# Side-chain requirements of a minibinder for a DUF2634 domain-containing protein

The site on this DUF2634 domain-containing protein from Bacillota posed a problem of mixed chemistry. A helix presented leucine and valine side chains between acidic residues, while the neighbouring strand and loop offered charges of both signs and backbone groups able to form hydrogen bonds. A binder had to cover the nonpolar surface while accommodating the polar groups around it.

Target sequence: MKTLKIVDDDLVFNNQGVLEMVEGPGEEVQALERTFSTNKGEFFMAPDFGFEYDVLKVKNPRNDMILLAMVDAVTYDARFKRITDLKISKDRSDRKIAISSKIIKTTGETLESEVIL

Starting 93-residue minibinder: SLLDEMIEVLQSIQSAIRNPTPEKKRKLKKKGLKVIEAILKESSDKEIRKLAKKLRKEVKKIKVGSKDRKKTVKRLRKARNGALPVLAWFMQQ

Here is the predicted structure of the unmutated complex.
Amino acid sequence: MKTLKIVDDDLVFNNQGVLEMVEGPGEEVQALERTFSTNKGEFFMAPDFGFEYDVLKVKNPRNDMILLAMVDAVTYDARFKRITDLKISKDRSDRKIAISSKIIKTTGETLESEVIL
Amino acid sequence: SLLDEMIEVLQSIQSAIRNPTPEKKRKLKKKGLKVIEAILKESSDKEIRKLAKKLRKEVKKIKVGSKDRKKTVKRLRKARNGALPVLAWFMQQ
């Protein structure tokens, strides 16, 4: 799939004044980044798109609820078939949650995902 | 791993909640029951066996041919509620 390149939430123009595009693995990574940077329900036109951040707005977020939110967010895009090799790491000192996983596409190909929340 | 297979079951449940077609319900039941039976075959732990049997009951209640969307989604949500404790158990291992 080919789509507009986004850097720091902005469109990118090449040195010829034409909008840059991303495709293949780069586009897939960008799509996941946009998914995780969007709060679920933020877009009324696509209310199921994004990550359900409410699961993190508790004193001790539950790993099963984080997993559910991640599964829901990733598999909203029909290109992403399933998640495997999930690892959730919580840093007590700065309250960051790192999620690493392998995403299996409908093509059978895989991509690595790491998200800091 | 059984954790990865249960994650796949959760994904199938979520997919069916979004659009509960007969195909998605059939695929969910087939995969879900297969993974549940694998858990029961491979695990002697009393707690995970209890959780797996409870989930099996909820998965069996899903009617592939039902046209009642509200009832179908309710049954799918109950299956999801049964799957989460199973996943939590495997994540603690």

All structures and mutation effects were inferred from computational predictions of the interface, and none was measured. Each round mutated the reference, meaning the best design up to that point.

## The binder surface and the contacts along the target helix

Round 1 changed binder Ser12 to Asn in helix 1 and Asn81 to Asp in helix 4. These two helices formed the interface, but neither residue made a persistent target contact. The pair was predicted to improve binding, and the variant became the reference. The new side chains also stayed clear of the target, so the contacts did not explain the gain.

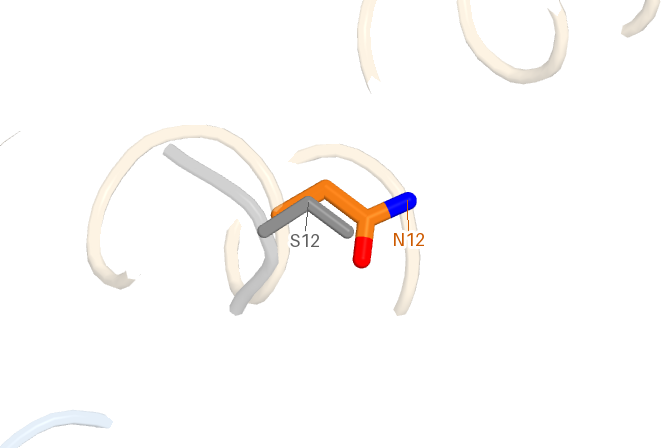
Ser12 to Asn, with the old side chain gray and the new one orange; target residues, blue in other close-ups, are too distant to appear. Dashes in these pictures mark polar contacts in a single prediction; some don't hold up in repeat predictions, and the text doesn't count them.

In round 2, helix 4 received Leu87 to Glu and Ala88 to Arg. The leucine had rested against target Leu67 and the alanine against target Asp64. Predicted binding was far weaker, and the pair was discarded. No reliable pose emerged. A carboxylate beside a target leucine was plausibly costly, although the bulk of the arginine could also have contributed.

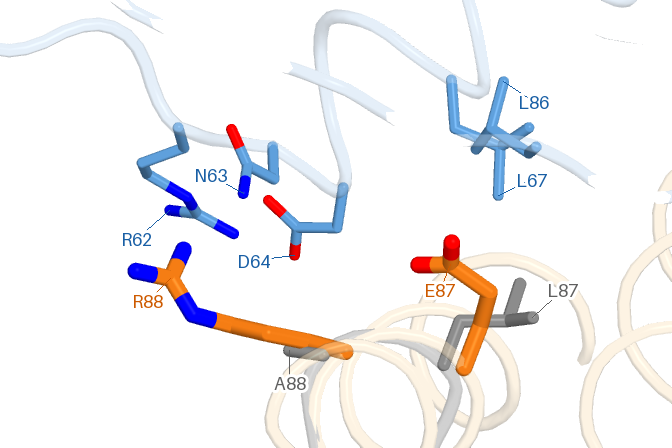
Leu87 to Glu and Ala88 to Arg, overlaid on the earlier pose near target Asn63, Asp64 and Leu67.

Round 3 changed Gln14 to Met in helix 1, where the glutamine had touched target Leu68 and Val71 and hydrogen-bonded to target Asp72. Predicted affinity was essentially unchanged, so the reference stood. Methionine lay against all three residues without the hydrogen bond, and binder Leu84 lost contact with target Asp64. Nonpolar packing may have roughly offset these losses.

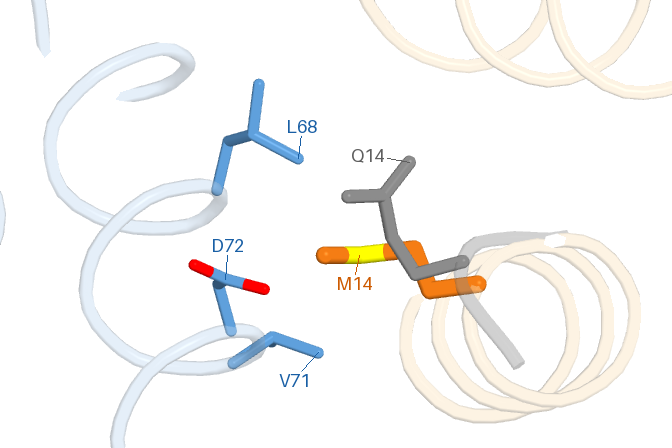
Gln14 to Met beside target Leu68, Val71 and Asp72.

Round 4 combined Gln14 to Leu with Arg80 to Asp in helix 4. Both original residues had contacted target Leu68, with the glutamine also reaching target Val71 and Asp72. Predicted affinity decreased sharply, and neither mutation was kept. The variant could not be placed with confidence. A lost hydrogen bond and added negative charge near an acidic helix were both possible causes.

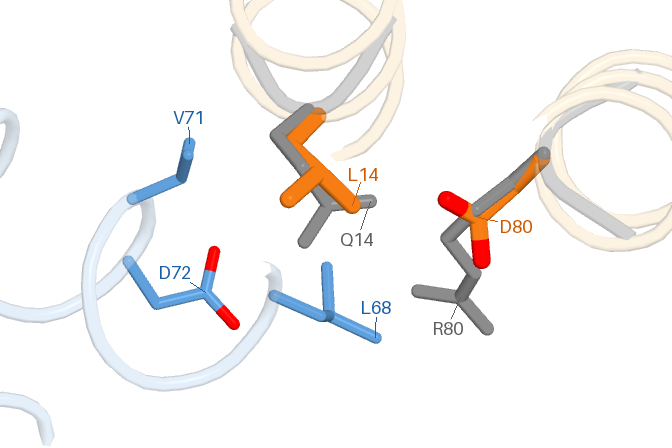
Gln14 to Leu and Arg80 to Asp, overlaid on the earlier pose with target Leu68, Val71 and Asp72.

Round 5 introduced Arg18 to Ser in helix 1 and Met91 to Ser in helix 4. The arginine had formed a salt bridge with target Asp72 and hydrogen bonds to its backbone and to target Thr75, while the methionine had covered target Asn63, Asp64 and Leu67. The pair was predicted to impair binding severely and was dropped. The pose was uncertain, but serine was probably too short to replace either long side chain.

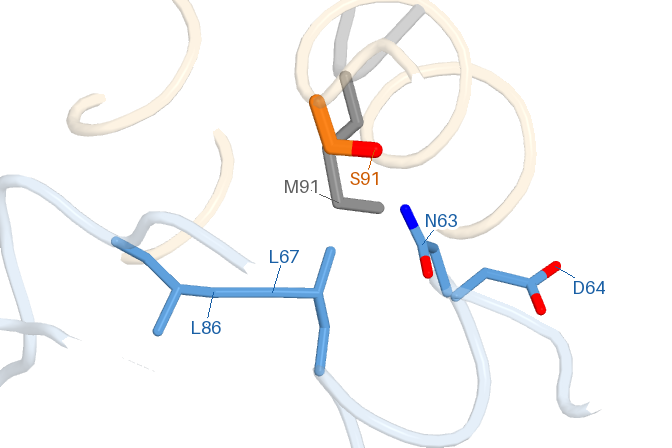
Met91 to Ser near target Asn63, Asp64, Leu67 and Leu86.

## The target loop and the edges of the interface

Round 6 changed Leu3 to Tyr near the start of helix 1, where leucine had no consistent target partner. Predicted binding was much stronger, and the mutation was carried forward. Tyrosine packed against target Leu67 and Leu86 and hydrogen-bonded to the backbone of the latter. Its longer reach apparently extended the interface enough to outweigh two lost contacts, binder Leu10 with target Leu67 and binder Arg18 with target Thr75.

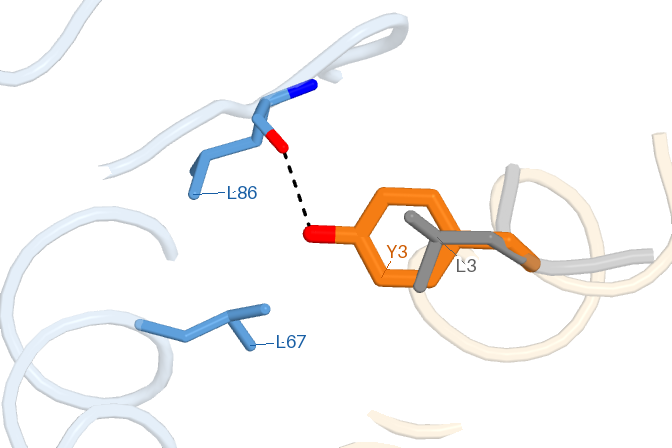
Leu3 to Tyr beside target Leu67 and Leu86.

Round 7 paired Arg18 to Met with Ala88 to Pro. The arginine had engaged the side chain and backbone of target Asp72, and the alanine had touched target Asp64. A large decrease in predicted affinity followed, leaving the reference in place. No dependable pose was found. Either removal of the salt bridge or distortion of helix 4 by proline could have been responsible.

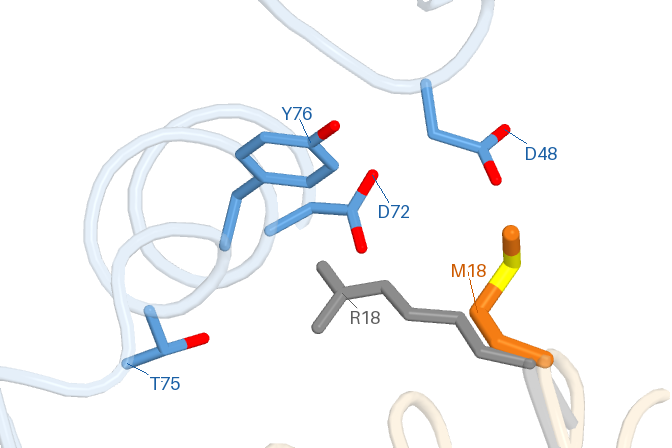
Arg18 to Met, overlaid on the earlier pose near target Asp48, Asp72, Thr75 and Tyr76.

In round 8, Ile7 to Leu altered a helix 1 residue that had contacted target Leu67 and Ile83. Predicted affinity increased, and the variant became the reference. Leucine retained target Leu67 and met target Thr84, while binder Arg18 lost its hydrogen bond to the target backbone and binder Ala88 parted from target Asp64. Leucine's greater helix propensity may have helped in this background, but the contacts gave no clear reason.

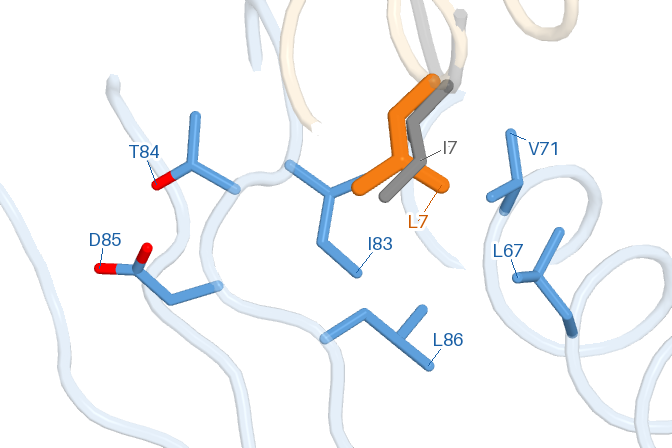
Ile7 to Leu among target Leu67, Ile83, Thr84 and Leu86.

Round 9 changed Ile62 to Val in a binder loop and Gly82 to Ala in helix 4, both without lasting target contacts. Together they were predicted to improve binding, and both were retained. Neither new residue engaged the target. Alanine generally stabilizes a helix relative to glycine, which suggested an indirect effect, although the two mutations were not tested separately.

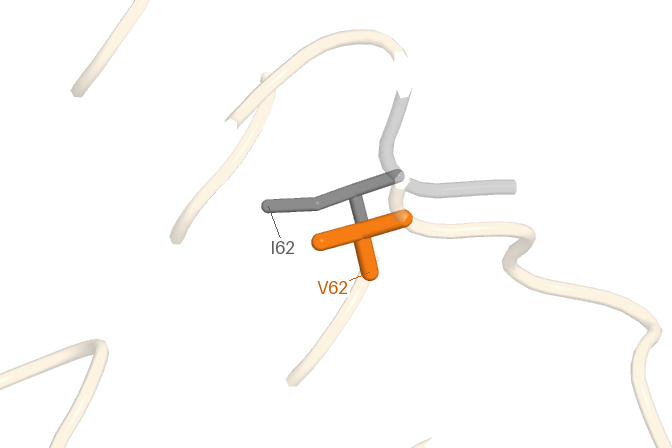
Ile62 to Val, with no target residue near enough to be shown.

Round 10 tested Arg80 to Met at the helix 4 position lying against target Leu68. Predicted binding was far weaker, so arginine stayed. Methionine preserved that contact, but helix 1 rearranged its interactions. Binder Leu10 lost target Val71 and binder Gln14 lost target Leu68, while binder Arg18 traded target Asp48 for backbone hydrogen bonds. The positive charge of Arg80 may have complemented the acidic target helix, even without a salt bridge.

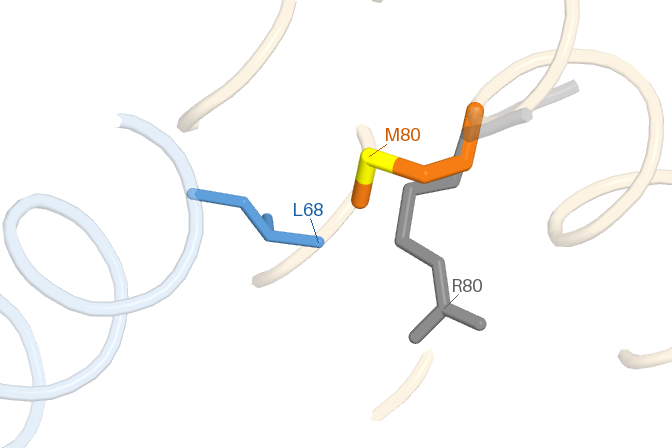
Arg80 to Met beside target Leu68.

Round 11 changed Tyr3 to Val, replacing the ring that touched target Leu67 and Leu86 and hydrogen-bonded to the loop backbone. The mutation was predicted to impair binding greatly and was rejected. The complex had no well-defined pose. Like the original leucine, valine probably lacked the reach for this surface, and it had no hydroxyl to offer.

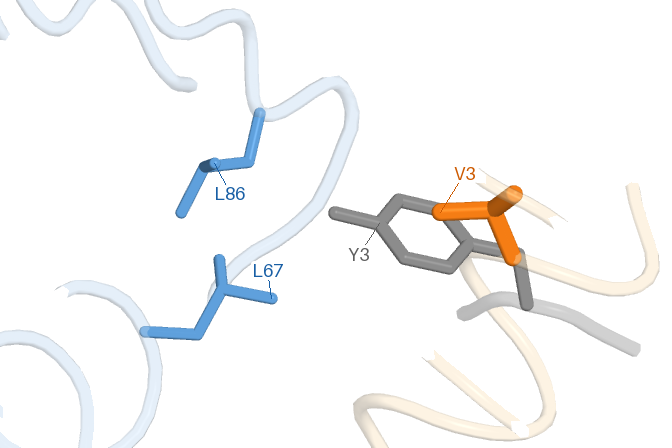
Tyr3 to Val near target Leu67 and Leu86.

## Binder helix 1 between the target helix and strand

Round 12 introduced Leu7 to Trp where leucine had met target Leu67 and Thr84. Predicted affinity decreased steeply, and leucine was retained. The binder adopted another pose, with tryptophan against target Val74, Thr75 and Phe80 through Ile83, and hydrogen-bonded to the backbone of target Phe80 and Lys81. The indole was probably too large for the original position, and its new contacts apparently did not compensate for the displacement.

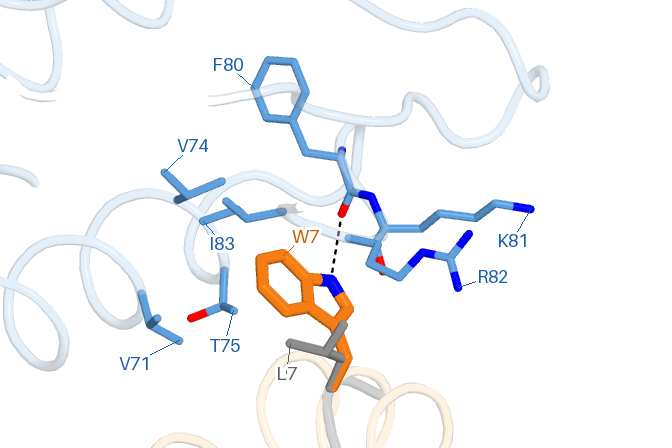
Leu7 to Trp, with the old binder overlaid on the new pose near target Val74, Thr75, Phe80 and Lys81.

Round 13 combined Leu10 to Trp with Arg18 to Met. The leucine had covered target Leu68 and Val71, while the arginine had touched target Asp48 and Tyr76 and paired with target Asp72. Predicted binding was weaker, and the reference was kept. In an altered pose, tryptophan packed against and hydrogen-bonded to target Thr75, whereas methionine only grazed target Met45. Crowding, the missing salt bridge or both may have moved the binder.

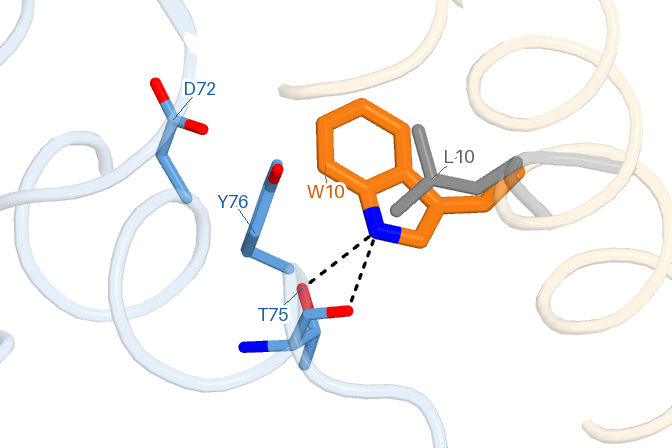
Leu10 to Trp, with the old binder overlaid on the new pose near target Asp72, Thr75 and Tyr76.

Round 14 changed Asp4 to Ser. The aspartate had contacted target Thr84 and hydrogen-bonded to the backbone of target Asp85, close to that residue's negative charge. Predicted affinity decreased substantially, and aspartate stayed. Serine bonded to target Thr84 instead, binder Gln11 shifted from target Thr75 and Lys81 to target Val71 and Ile83, and binder Leu10 lost target Val71. The aspartate's backbone bond seemed to matter more than any charge repulsion.

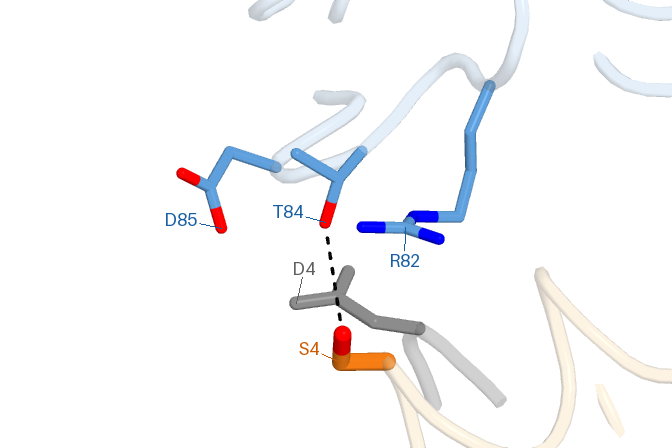
Asp4 to Ser beside target Arg82, Thr84 and Asp85.

In round 15, Glu5 to Tyr replaced a residue that had only brushed target Arg82. This was predicted to impair binding and was not adopted. Tyrosine found no stable partner, binder Tyr3 lost its packing against target Leu86, and binder Arg18 gained a hydrogen bond to the backbone of target Thr75. Glutamate may have supplied a longer-range attraction to the target arginine.

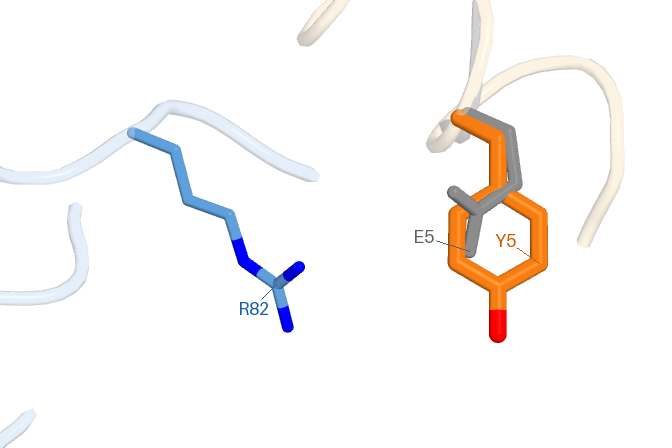
Glu5 to Tyr near target Arg82.

Round 16 made the reversion Leu7 to Ile at the contact with target Leu67 and Thr84. Predicted binding was about the same, and the reference kept leucine. Isoleucine touched only target Leu67, and binder Leu10 lost target Val71. The advantage of leucine in round 8 therefore appeared to depend on the surrounding sequence.

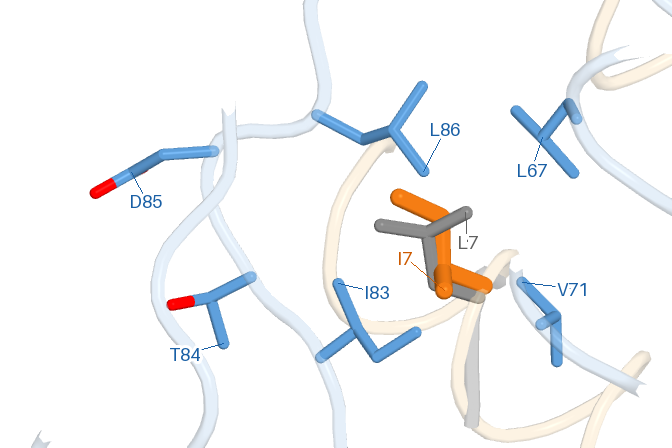
Leu7 to Ile among target Leu67, Val71, Ile83 and Thr84.

Round 17 joined Asp4 to Leu with Leu10 to Pro. The aspartate had engaged target Thr84 and Asp85, and the leucine target Leu68 and Val71. With predicted binding much weaker, both mutations were discarded. No trustworthy pose was obtained. Leucine could not reproduce the side-chain hydrogen bond and proline probably disturbed helix 1, but their separate effects were unresolved.

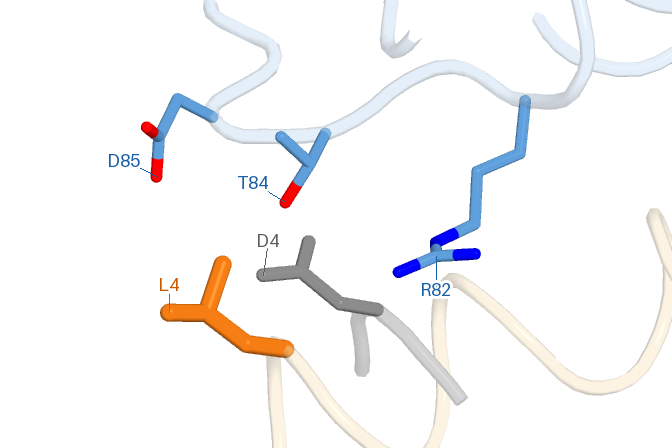
Asp4 to Leu near target Arg82, Thr84 and Asp85.

Round 18 changed Leu10 to His, again opposite target Leu68 and Val71. Predicted affinity decreased greatly, and the reference stood. The binder took a different pose in which histidine hydrogen-bonded to target Thr75. A polar ring was probably a poor match for the nonpolar patch that leucine had covered.

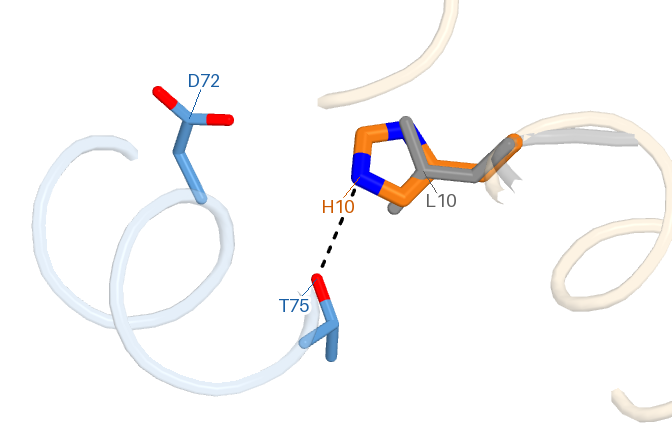
Leu10 to His, with the old binder overlaid on the new pose near target Asp72 and Thr75.

## The interface as a whole

The best design was the reference established in round 9. It carried Leu3 to Tyr, Ile7 to Leu, Ser12 to Asn, Ile62 to Val, Asn81 to Asp and Gly82 to Ala. Its interface was modelled with confidence, and its predicted binding was far stronger than that of the starting design.

Final sequence: SLYDEMLEVLQNIQSAIRNPTPEKKRKLKKKGLKVIEAILKESSDKEIRKLAKKLRKEVKKVKVGSKDRKKTVKRLRKARDAALPVLAWFMQQ

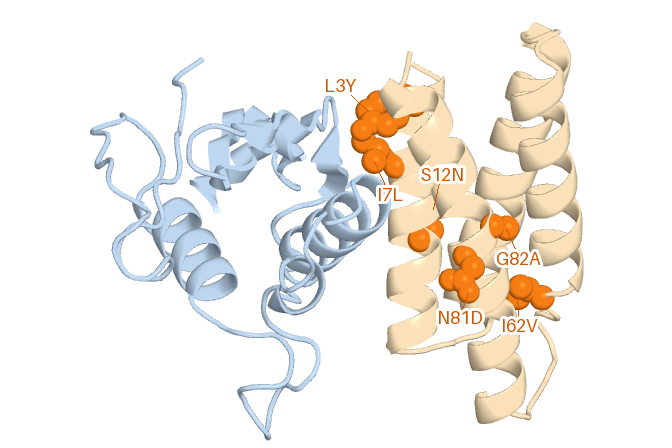
The final complex, with the target pale blue, the binder pale orange and the side chains that differ from the start as orange spheres.

The predictions favored aliphatic binder residues over target Leu67, Leu68 and Val71: leucine or isoleucine at position 7, together with Leu10, Leu84, Leu87 and Met91. The evidence for the last three came only from contacts or paired mutations. At the target loop, they favored binder Tyr3 and Asp4, both hydrogen-bonded to backbone. Around this core, binder Glu8 paired with target Arg82, binder Gln11 bonded to the backbone of target Lys81, and binder Arg18 paired with target Asp72. Binder position 80 preferred arginine to methionine, whereas position 14 accepted glutamine or methionine.

The predictions disfavored the smaller residues tried at binder positions 3 and 4, and the aromatic rings tried at positions 5, 7 and 10. Paired mutations also argued, less specifically, against proline in the interface helices, loss of binder Arg18 and acidic side chains facing the leucines of the target helix.